Biochemist: The target is the IS66 family insertion sequence element accessory protein TnpB, from Alphaproteobacteria.

Target sequence: MLMPSQGVRILVATRPVDFRKGHDGLASMVQSALAQDPFTGTVFVFRAKRADRMKILFWDGSGLVMTYKRLEKNSFIWPAIRDGVITLNSPQFEALFAGLDWRRVRSLEPRRPAAAE

Starting minibinder: SARERALRRLRAYAAAHAAPARRILGAPVTMRLSERRERRPDGRYDTIFESELRIRDRDGNEDTIIVSIKVPE

Predicted structure:
Amino acid sequence: MLMPSQGVRILVATRPVDFRKGHDGLASMVQSALAQDPFTGTVFVFRAKRADRMKILFWDGSGLVMTYKRLEKNSFIWPAIRDGVITLNSPQFEALFAGLDWRRVRSLEPRRPAAAE
Amino acid sequence: SARERALRRLRAYAAAHAAPARRILGAPVTMRLSERRERRPDGRYDTIFESELRIRDRDGNEDTIIVSIKVPE
Repeated sequence: MLMPSQGVRILVATRPVDFRKGHDGLASMVQSALAQDPFTGTVFVFRAKRADRMKILFWDGSGLVMTYKRLEKNSFIWPAIRDGVITLNSPQFEALFAGLDWRRVRSLEPRRPAAAE
Repeated sequence: SARERALRRLRAYAAAHAAPARRILGAPVTMRLSERRERRPDGRYDTIFESELRIRDRDGNEDTIIVSIKVPE
């Protein structure tokens, strides 16, 4: 596990951002462009125009945590560039972070015995 | 202290990133720690704790991971 506890949302901003932005700049982008609260522990993932680098931002309870990752030879496999965000579960995010194809990760959903069918 | 807790969290995040590379690749992971202060427009400061990891893969490529925590004073 490379990120905080299970159960937090992981949101990927699909439109590239300027990686000169630091902690406060990305937090401002979360508020202004994504209409999300950067201080809830939600994990936000950003791409640059180049596909070989990633920034991740989350609030861990007392500080803004930012992770930058750059691949020397490879590129990350990003979702299509659109406005807004997509949600990943933890295994999908781990695949993305490793430079693997997160789209091949199966999502496990429990059956809903109370669901109306 | 706040500083000690932030450094402990930073080391934990860095170790979490380093562990898969060491386990899967057997590759060397180097780590550098640093600390700096940034002045806010109101004259107060934020402290940034940073850990830079360099991870060499089996093909000889070197990936970089930088984890940083920004904490208000």

All structures and effects on binding here are computed predictions, not measurements.

The first trial changes the binder's arginine 11 to glutamine, proline 20 to tryptophan and isoleucine 69 to phenylalanine. What happens?

Structural biologist: The modelled interaction gets stronger, and this becomes the running best. In the binder's first helix, Pro20 has no lasting contact, whereas Trp20 lies against the target's Leu2, Phe97 and Ala98. On the binder's third strand, Phe69 keeps isoleucine's contacts with target Gly63 and Val65 and adds Asp60, Ser62 and Leu64. Binder position 11 stays off the interface. The rings probably bury more surface, though neither can be credited separately.

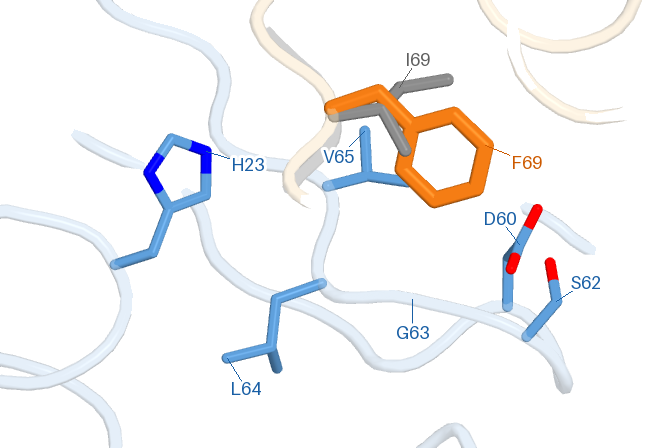
Binder isoleucine 69 to phenylalanine, with the old side chain gray, the new one orange, and target residues including Asp60, Gly63 and Val65 blue. These views use one predicted model apiece and draw its polar contacts as dashes; the description keeps to bonds found in a majority of the models.

Biochemist: Keeping those substitutions, what about asparagine 61 to glutamine, valine 67 to glutamine and phenylalanine 69 to valine?

Structural biologist: That design is inferior by the score. Along the binder's third strand, Gln67 gains a hydrogen bond to target Thr67, which valine only grazes, but Gln61 loses target Glu72, and Val69 reaches only target Gly63 and Val65. The lost packing may outweigh the new bond.

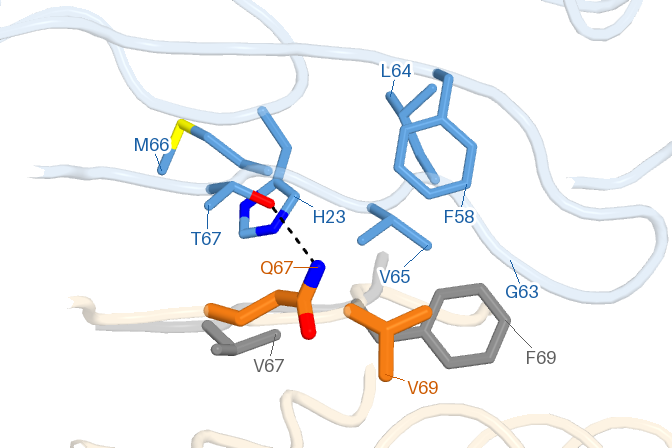
Binder phenylalanine 69 to valine and valine 67 to glutamine, with target Gly63, Val65 and Thr67.

Biochemist: And tyrosine 13 to aspartate, glutamate 62 to tyrosine and valine 67 to asparagine?

Structural biologist: The modelled interaction gets much weaker. From the binder's helix, Tyr13 rests on target Phe58 and Val65 and hydrogen-bonds to Asp60. Aspartate loses all of this, plausibly because it is short and its charge suits neither a nonpolar patch nor an acidic partner. Binder Tyr62 keeps the backbone hydrogen bond to target Glu72, and binder Asn67 bonds to target Thr67.

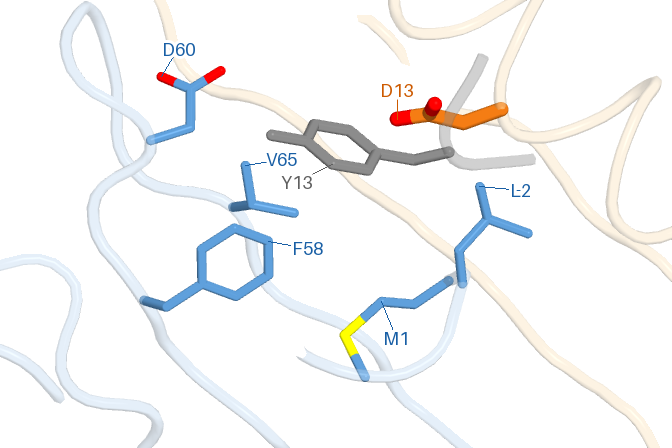
Binder tyrosine 13 to aspartate, with target Phe58, Asp60 and Val65.

Biochemist: How do arginine 9 to isoleucine, tyrosine 13 to asparagine and proline 72 to lysine fare?

Structural biologist: The result is far inferior by the score. The binder again loses its tyrosine contacts, and Ile9 cannot make arginine's salt bridge and hydrogen bond to target Asp60. Binder Lys72 gains a salt bridge to target Asp24, backbone pairing with Ser62 and packing against Trp59 and Gly63, but these apparently cannot make up for the helix's losses.

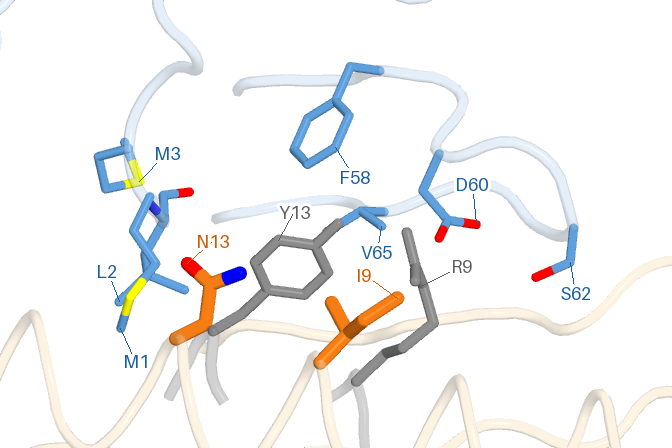
Binder tyrosine 13 to asparagine and arginine 9 to isoleucine, with target Phe58, Asp60 and Val65.

Biochemist: What comes of aspartate 63 to glutamine, isoleucine 65 to methionine and valine 71 to histidine?

Structural biologist: The modelled interaction is about unchanged, so the running best stays. Binder Gln63 still meets target Leu71, though without aspartate's hydrogen bond to the Glu72 backbone. Binder Met65, nonpolar like isoleucine, covers the same target residues, Lys69 and Phe97. Binder position 71 only brushes target Ser62 either way.

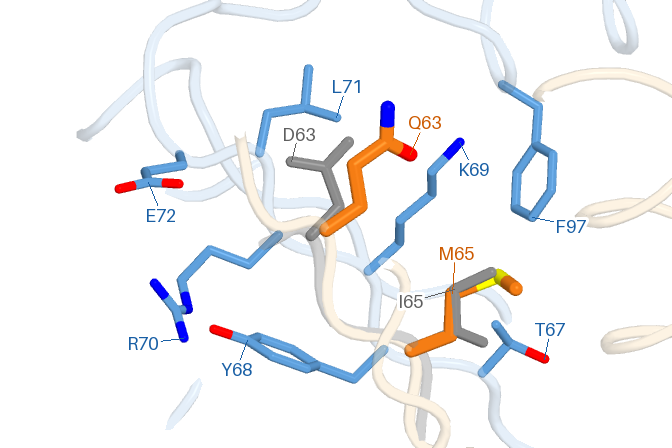
Binder isoleucine 65 to methionine and aspartate 63 to glutamine, with target Lys69, Leu71, Glu72 and Phe97.

Biochemist: Next is threonine 64 to serine, serine 68 to lysine and phenylalanine 69 to tryptophan.

Structural biologist: Here the modelled interaction gets far weaker. Binder positions 64 and 68 keep their backbone bonds, but Lys68 loses the hydrogen bonds from serine's hydroxyl to target His23 and the Met66 backbone. Binder Trp69 bonds to target Asp60 while leaving Ser62 and Leu64, and binder Tyr13 comes off target Phe58. The missing hydroxyl, the added bulk or both could be responsible.

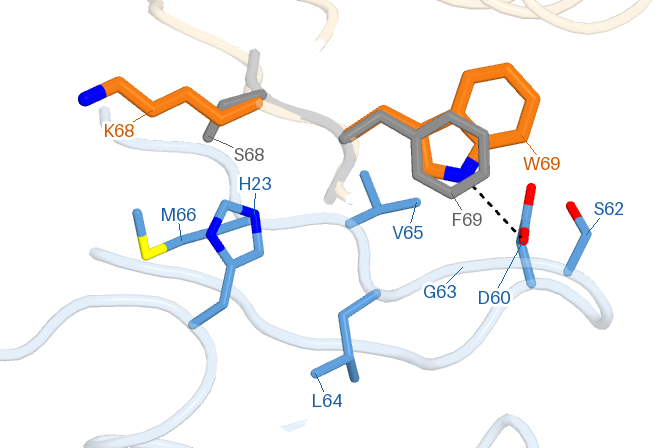
Binder phenylalanine 69 to tryptophan and serine 68 to lysine, with target His23, Asp60, Val65 and Met66.

Biochemist: What about tryptophan 20 to valine, asparagine 61 to histidine and isoleucine 66 to tryptophan?

Structural biologist: By the score, it is far inferior. Binder Val20 touches target Met1 and Leu2 but no longer reaches Phe97 or Ala98. The binder's His61 and Trp66 keep their predecessors' partners, target Glu72 and Lys73 for the former and Tyr68 for the latter. Losing the ring may matter, but new contacts also form along the helix, so the size of the drop is not well explained.

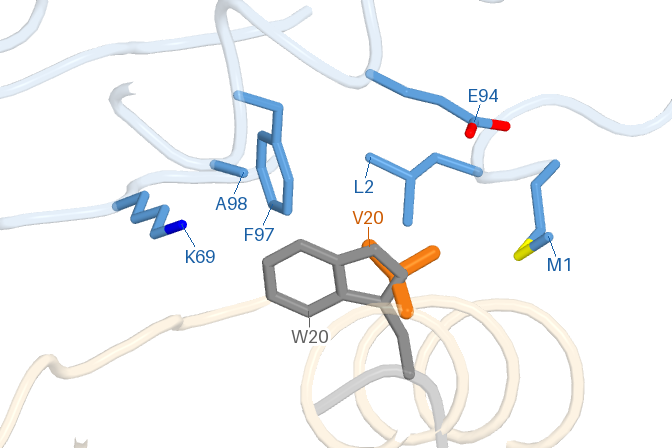
Binder tryptophan 20 to valine, with target Met1, Leu2, Phe97 and Ala98.

Biochemist: And tyrosine 13 to tryptophan, isoleucine 65 to leucine and phenylalanine 69 to leucine?

Structural biologist: The modelled interaction becomes much weaker. Binder Trp13 lies against target Met1 and Leu2 instead of Phe58, Val65 and Asp60, suggesting that being aromatic is not enough to fill tyrosine's site. Binder Leu69 retains only target Gly63, while binder Leu65 keeps isoleucine's contacts. The binder's His17 and Trp20 also both lose target Phe97.

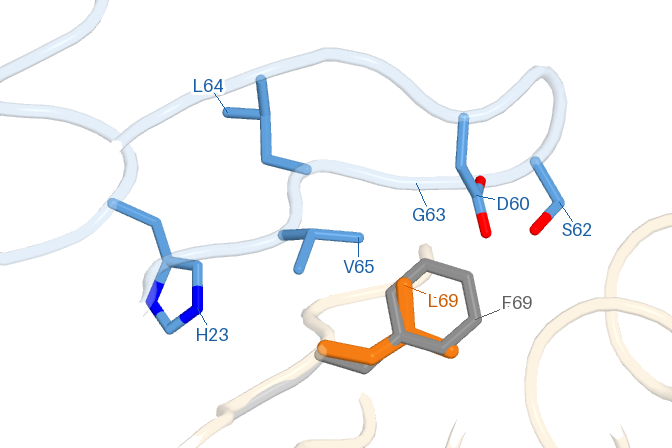
Binder phenylalanine 69 to leucine, with target Asp60, Gly63 and Val65.

Biochemist: What follows from alanine 16 to valine, histidine 17 to glutamine and threonine 64 to valine?

Structural biologist: This trial is inferior by the score. Binder Val16 loosens alanine's contact with target Met1. Binder His17 lies against target Leu2, Thr67 and Phe97; glutamine keeps only the Phe97 packing, though it hydrogen-bonds to the Leu2 backbone. Binder Val64 still pairs with target Arg70, so a poorer fit of the helix seems the likelier cause.

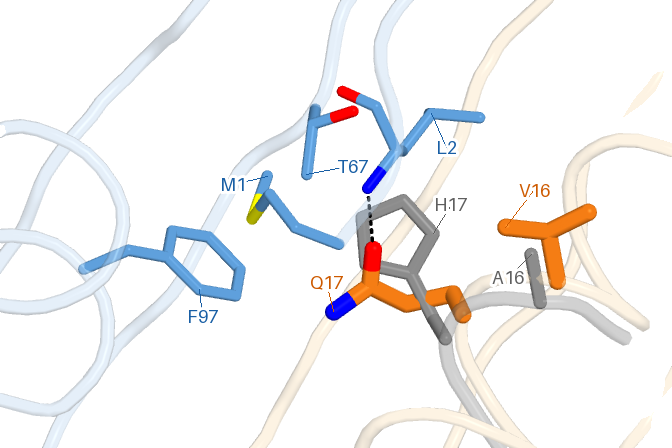
Binder histidine 17 to glutamine and alanine 16 to valine, with target Met1, Leu2, Thr67 and Phe97.

Biochemist: How about leucine 10 to histidine, tryptophan 20 to glutamine and valine 71 to alanine?

Structural biologist: It is about level by the score and is not kept. Binder position 10 has no stable contact, and 71 remains marginal. Binder Gln20 keeps target Leu2 but gives up Phe97 and Ala98. The tryptophan's packing therefore looks dispensable here, which cautions against blaming its loss alone for the drop in the Val20 trial.

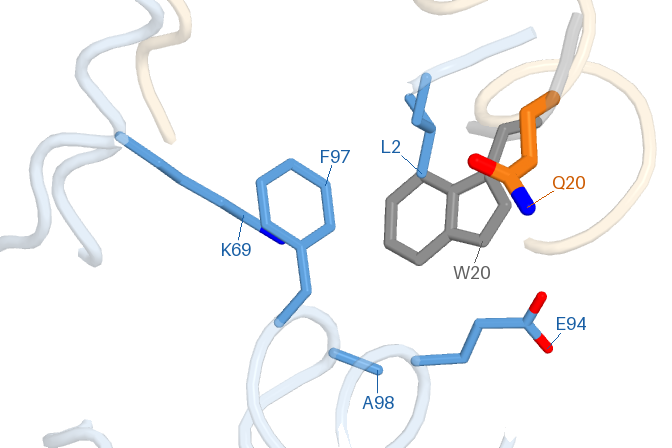
Binder tryptophan 20 to glutamine, with target Leu2, Phe97 and Ala98.

Biochemist: Then histidine 17 to phenylalanine, threonine 64 to isoleucine and phenylalanine 69 to arginine?

Structural biologist: The modelled interaction holds roughly steady, and the running best stands. Binder Phe17 preserves histidine's packing, and Ile64 the backbone pairing. Binder Arg69 still meets target Val65 and exchanges the other ring contacts for a salt bridge to Asp60 and a hydrogen bond to Ser62. This partly polar patch seems to accept either chemistry.

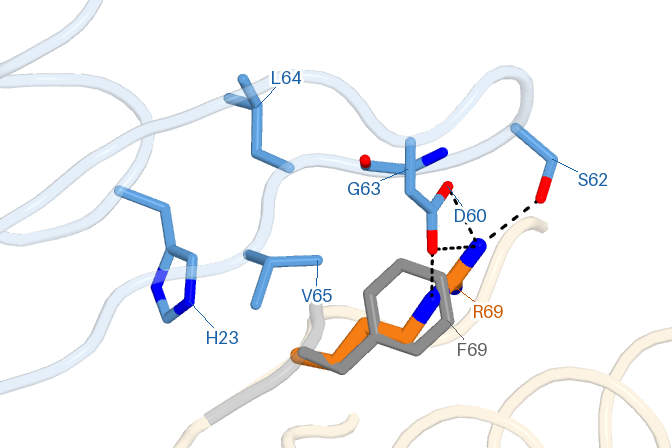
Binder phenylalanine 69 to arginine, with target Asp60, Ser62 and Val65.

Biochemist: What do tryptophan 20 to arginine, phenylalanine 69 to isoleucine and lysine 70 to leucine do?

Structural biologist: They leave the design about equal by the score, and none is carried forward. Binder Ile69 covers only target Gly63 and Val65, and binder Leu70 loses the salt bridge to target Asp24 while keeping its backbone pairing. Binder Arg20 trades tryptophan's contacts for target Met1 and a salt bridge to Glu94, which may compensate.

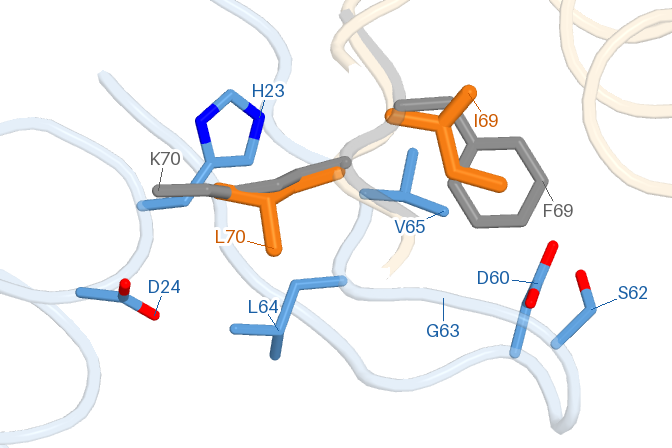
Binder phenylalanine 69 to isoleucine and lysine 70 to leucine, with target His23, Asp24, Gly63 and Val65.

Biochemist: And tyrosine 13 to isoleucine, glutamate 62 to arginine and serine 68 to histidine?

Structural biologist: A much weaker modelled interaction results. Binder Ile13 keeps target Val65 but loses Phe58 and Asp60. Binder His68 leans on target His23 and Met66 without serine's side-chain hydrogen bonds, while binder Arg62 keeps its backbone bond. Replacing either the tyrosine or the serine could account for the decline.

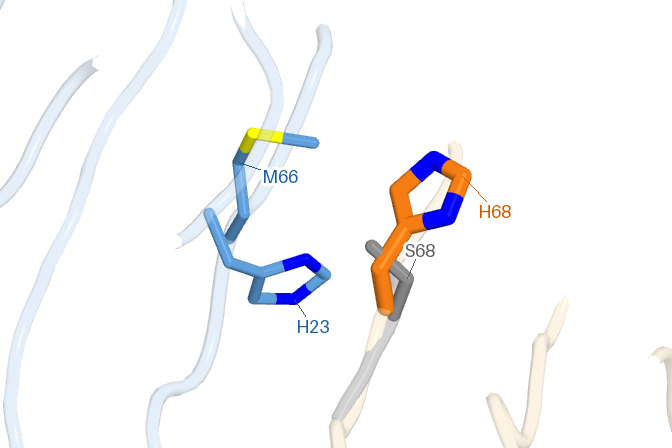
Binder serine 68 to histidine, with target His23 and Met66.

Biochemist: What about leucine 25 to glutamine, asparagine 61 to threonine and threonine 64 to isoleucine?

Structural biologist: This design is superior by the score and becomes the running best. The substituted residues' contacts do not explain why: binder Gln25 stays off the interface, Thr61 still meets target Glu72 and Lys73, and binder Ile64 still pairs with target Arg70. A new salt bridge from Asp59, in a binder loop, to target Lys73 may contribute.

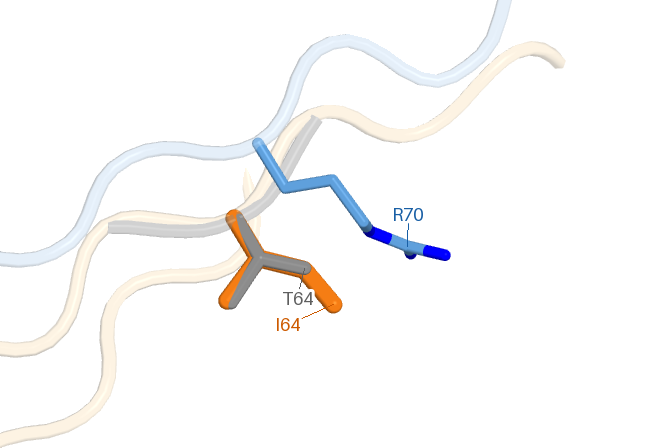
Binder threonine 64 to isoleucine, with target Arg70.

Biochemist: Building on that, what of arginine 5 to glutamate, leucine 33 to proline and valine 71 to alanine?

Structural biologist: The modelled interaction is much the same, so these are not kept. Binder positions 5, in the helix, and 33, in the first strand, have no persistent target contact before or after. Binder Ala71, like valine, merely skims target Ser62 and Gly63.

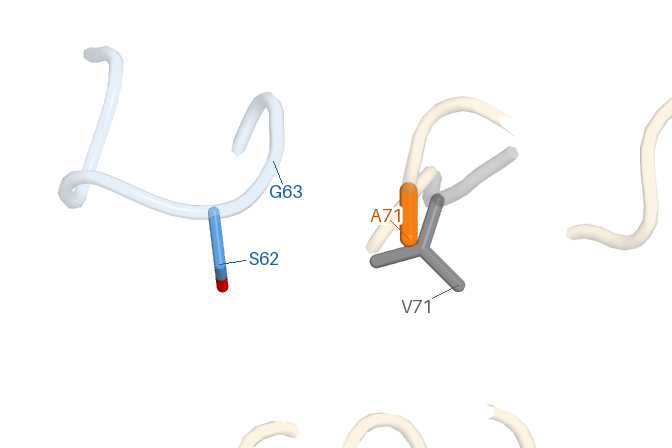
Binder valine 71 to alanine, with target Ser62 and Gly63.

Biochemist: And glutamate 62 to proline, isoleucine 64 to methionine and lysine 70 to arginine?

Structural biologist: The modelled interaction gets weaker. Binder Met64 keeps its backbone pairing, and binder Arg70 preserves lysine's contacts with target His23, Asp24 and Leu64. Binder Pro62 loses the backbone hydrogen bond to target Glu72. Proline has no amide hydrogen to donate, which makes it the likeliest cause.

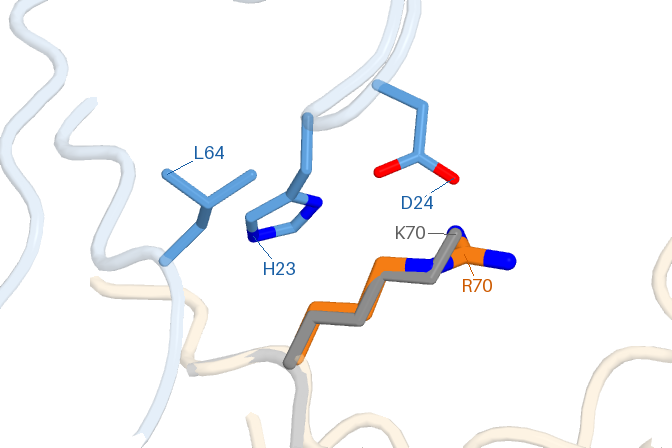
Binder lysine 70 to arginine, with target His23, Asp24 and Leu64.

Biochemist: Which design is best overall?

Structural biologist: The one carrying arginine 11 to glutamine, proline 20 to tryptophan, leucine 25 to glutamine, asparagine 61 to threonine, threonine 64 to isoleucine and isoleucine 69 to phenylalanine. It is far superior to the start by the score, and its interface is predicted with confidence.

Final sequence: SARERALRRLQAYAAAHAAWARRIQGAPVTMRLSERRERRPDGRYDTIFESELRIRDRDGTEDIIIVSFKVPE

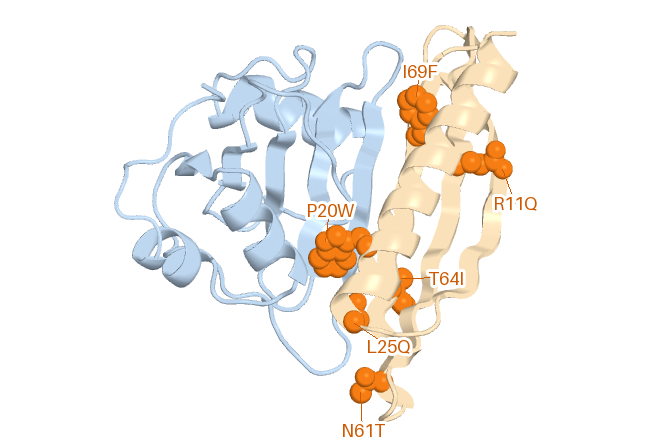
The whole final complex, with the target pale blue, the binder pale orange and side chains that differ from the start as orange spheres.

Biochemist: So what does this target want from a binder?

Structural biologist: The substitutions come in groups, so each preference is an inference. The predictions favor a strand whose positions 64, 66, 68 and 70 pair with the backbone of target Arg70, Tyr68, Met66 and Leu64. Along it, they favor a small hydroxyl, serine, at 68, a nonpolar side chain at 65 and a backbone able to hydrogen-bond at 62. Phenylalanine suits binder position 69, though arginine and isoleucine appear in comparable designs. Threonine at 61 with isoleucine at 64 accompanies a predicted gain.

On the binder's helix, they favor Tyr13 above all, with its ring on target Phe58 and Val65 and its hydroxyl at Asp60. It is supported by binder Arg9 opposite that same aspartate and a ring at 17 near target Leu2 and Phe97. Binder position 20 takes tryptophan, with glutamine or arginine apparently tolerated.

The predictions argue against replacing the binder's Tyr13 or enlarging its Ser68, since every such trial has a much weaker modelled interaction, and more tentatively against proline at 62.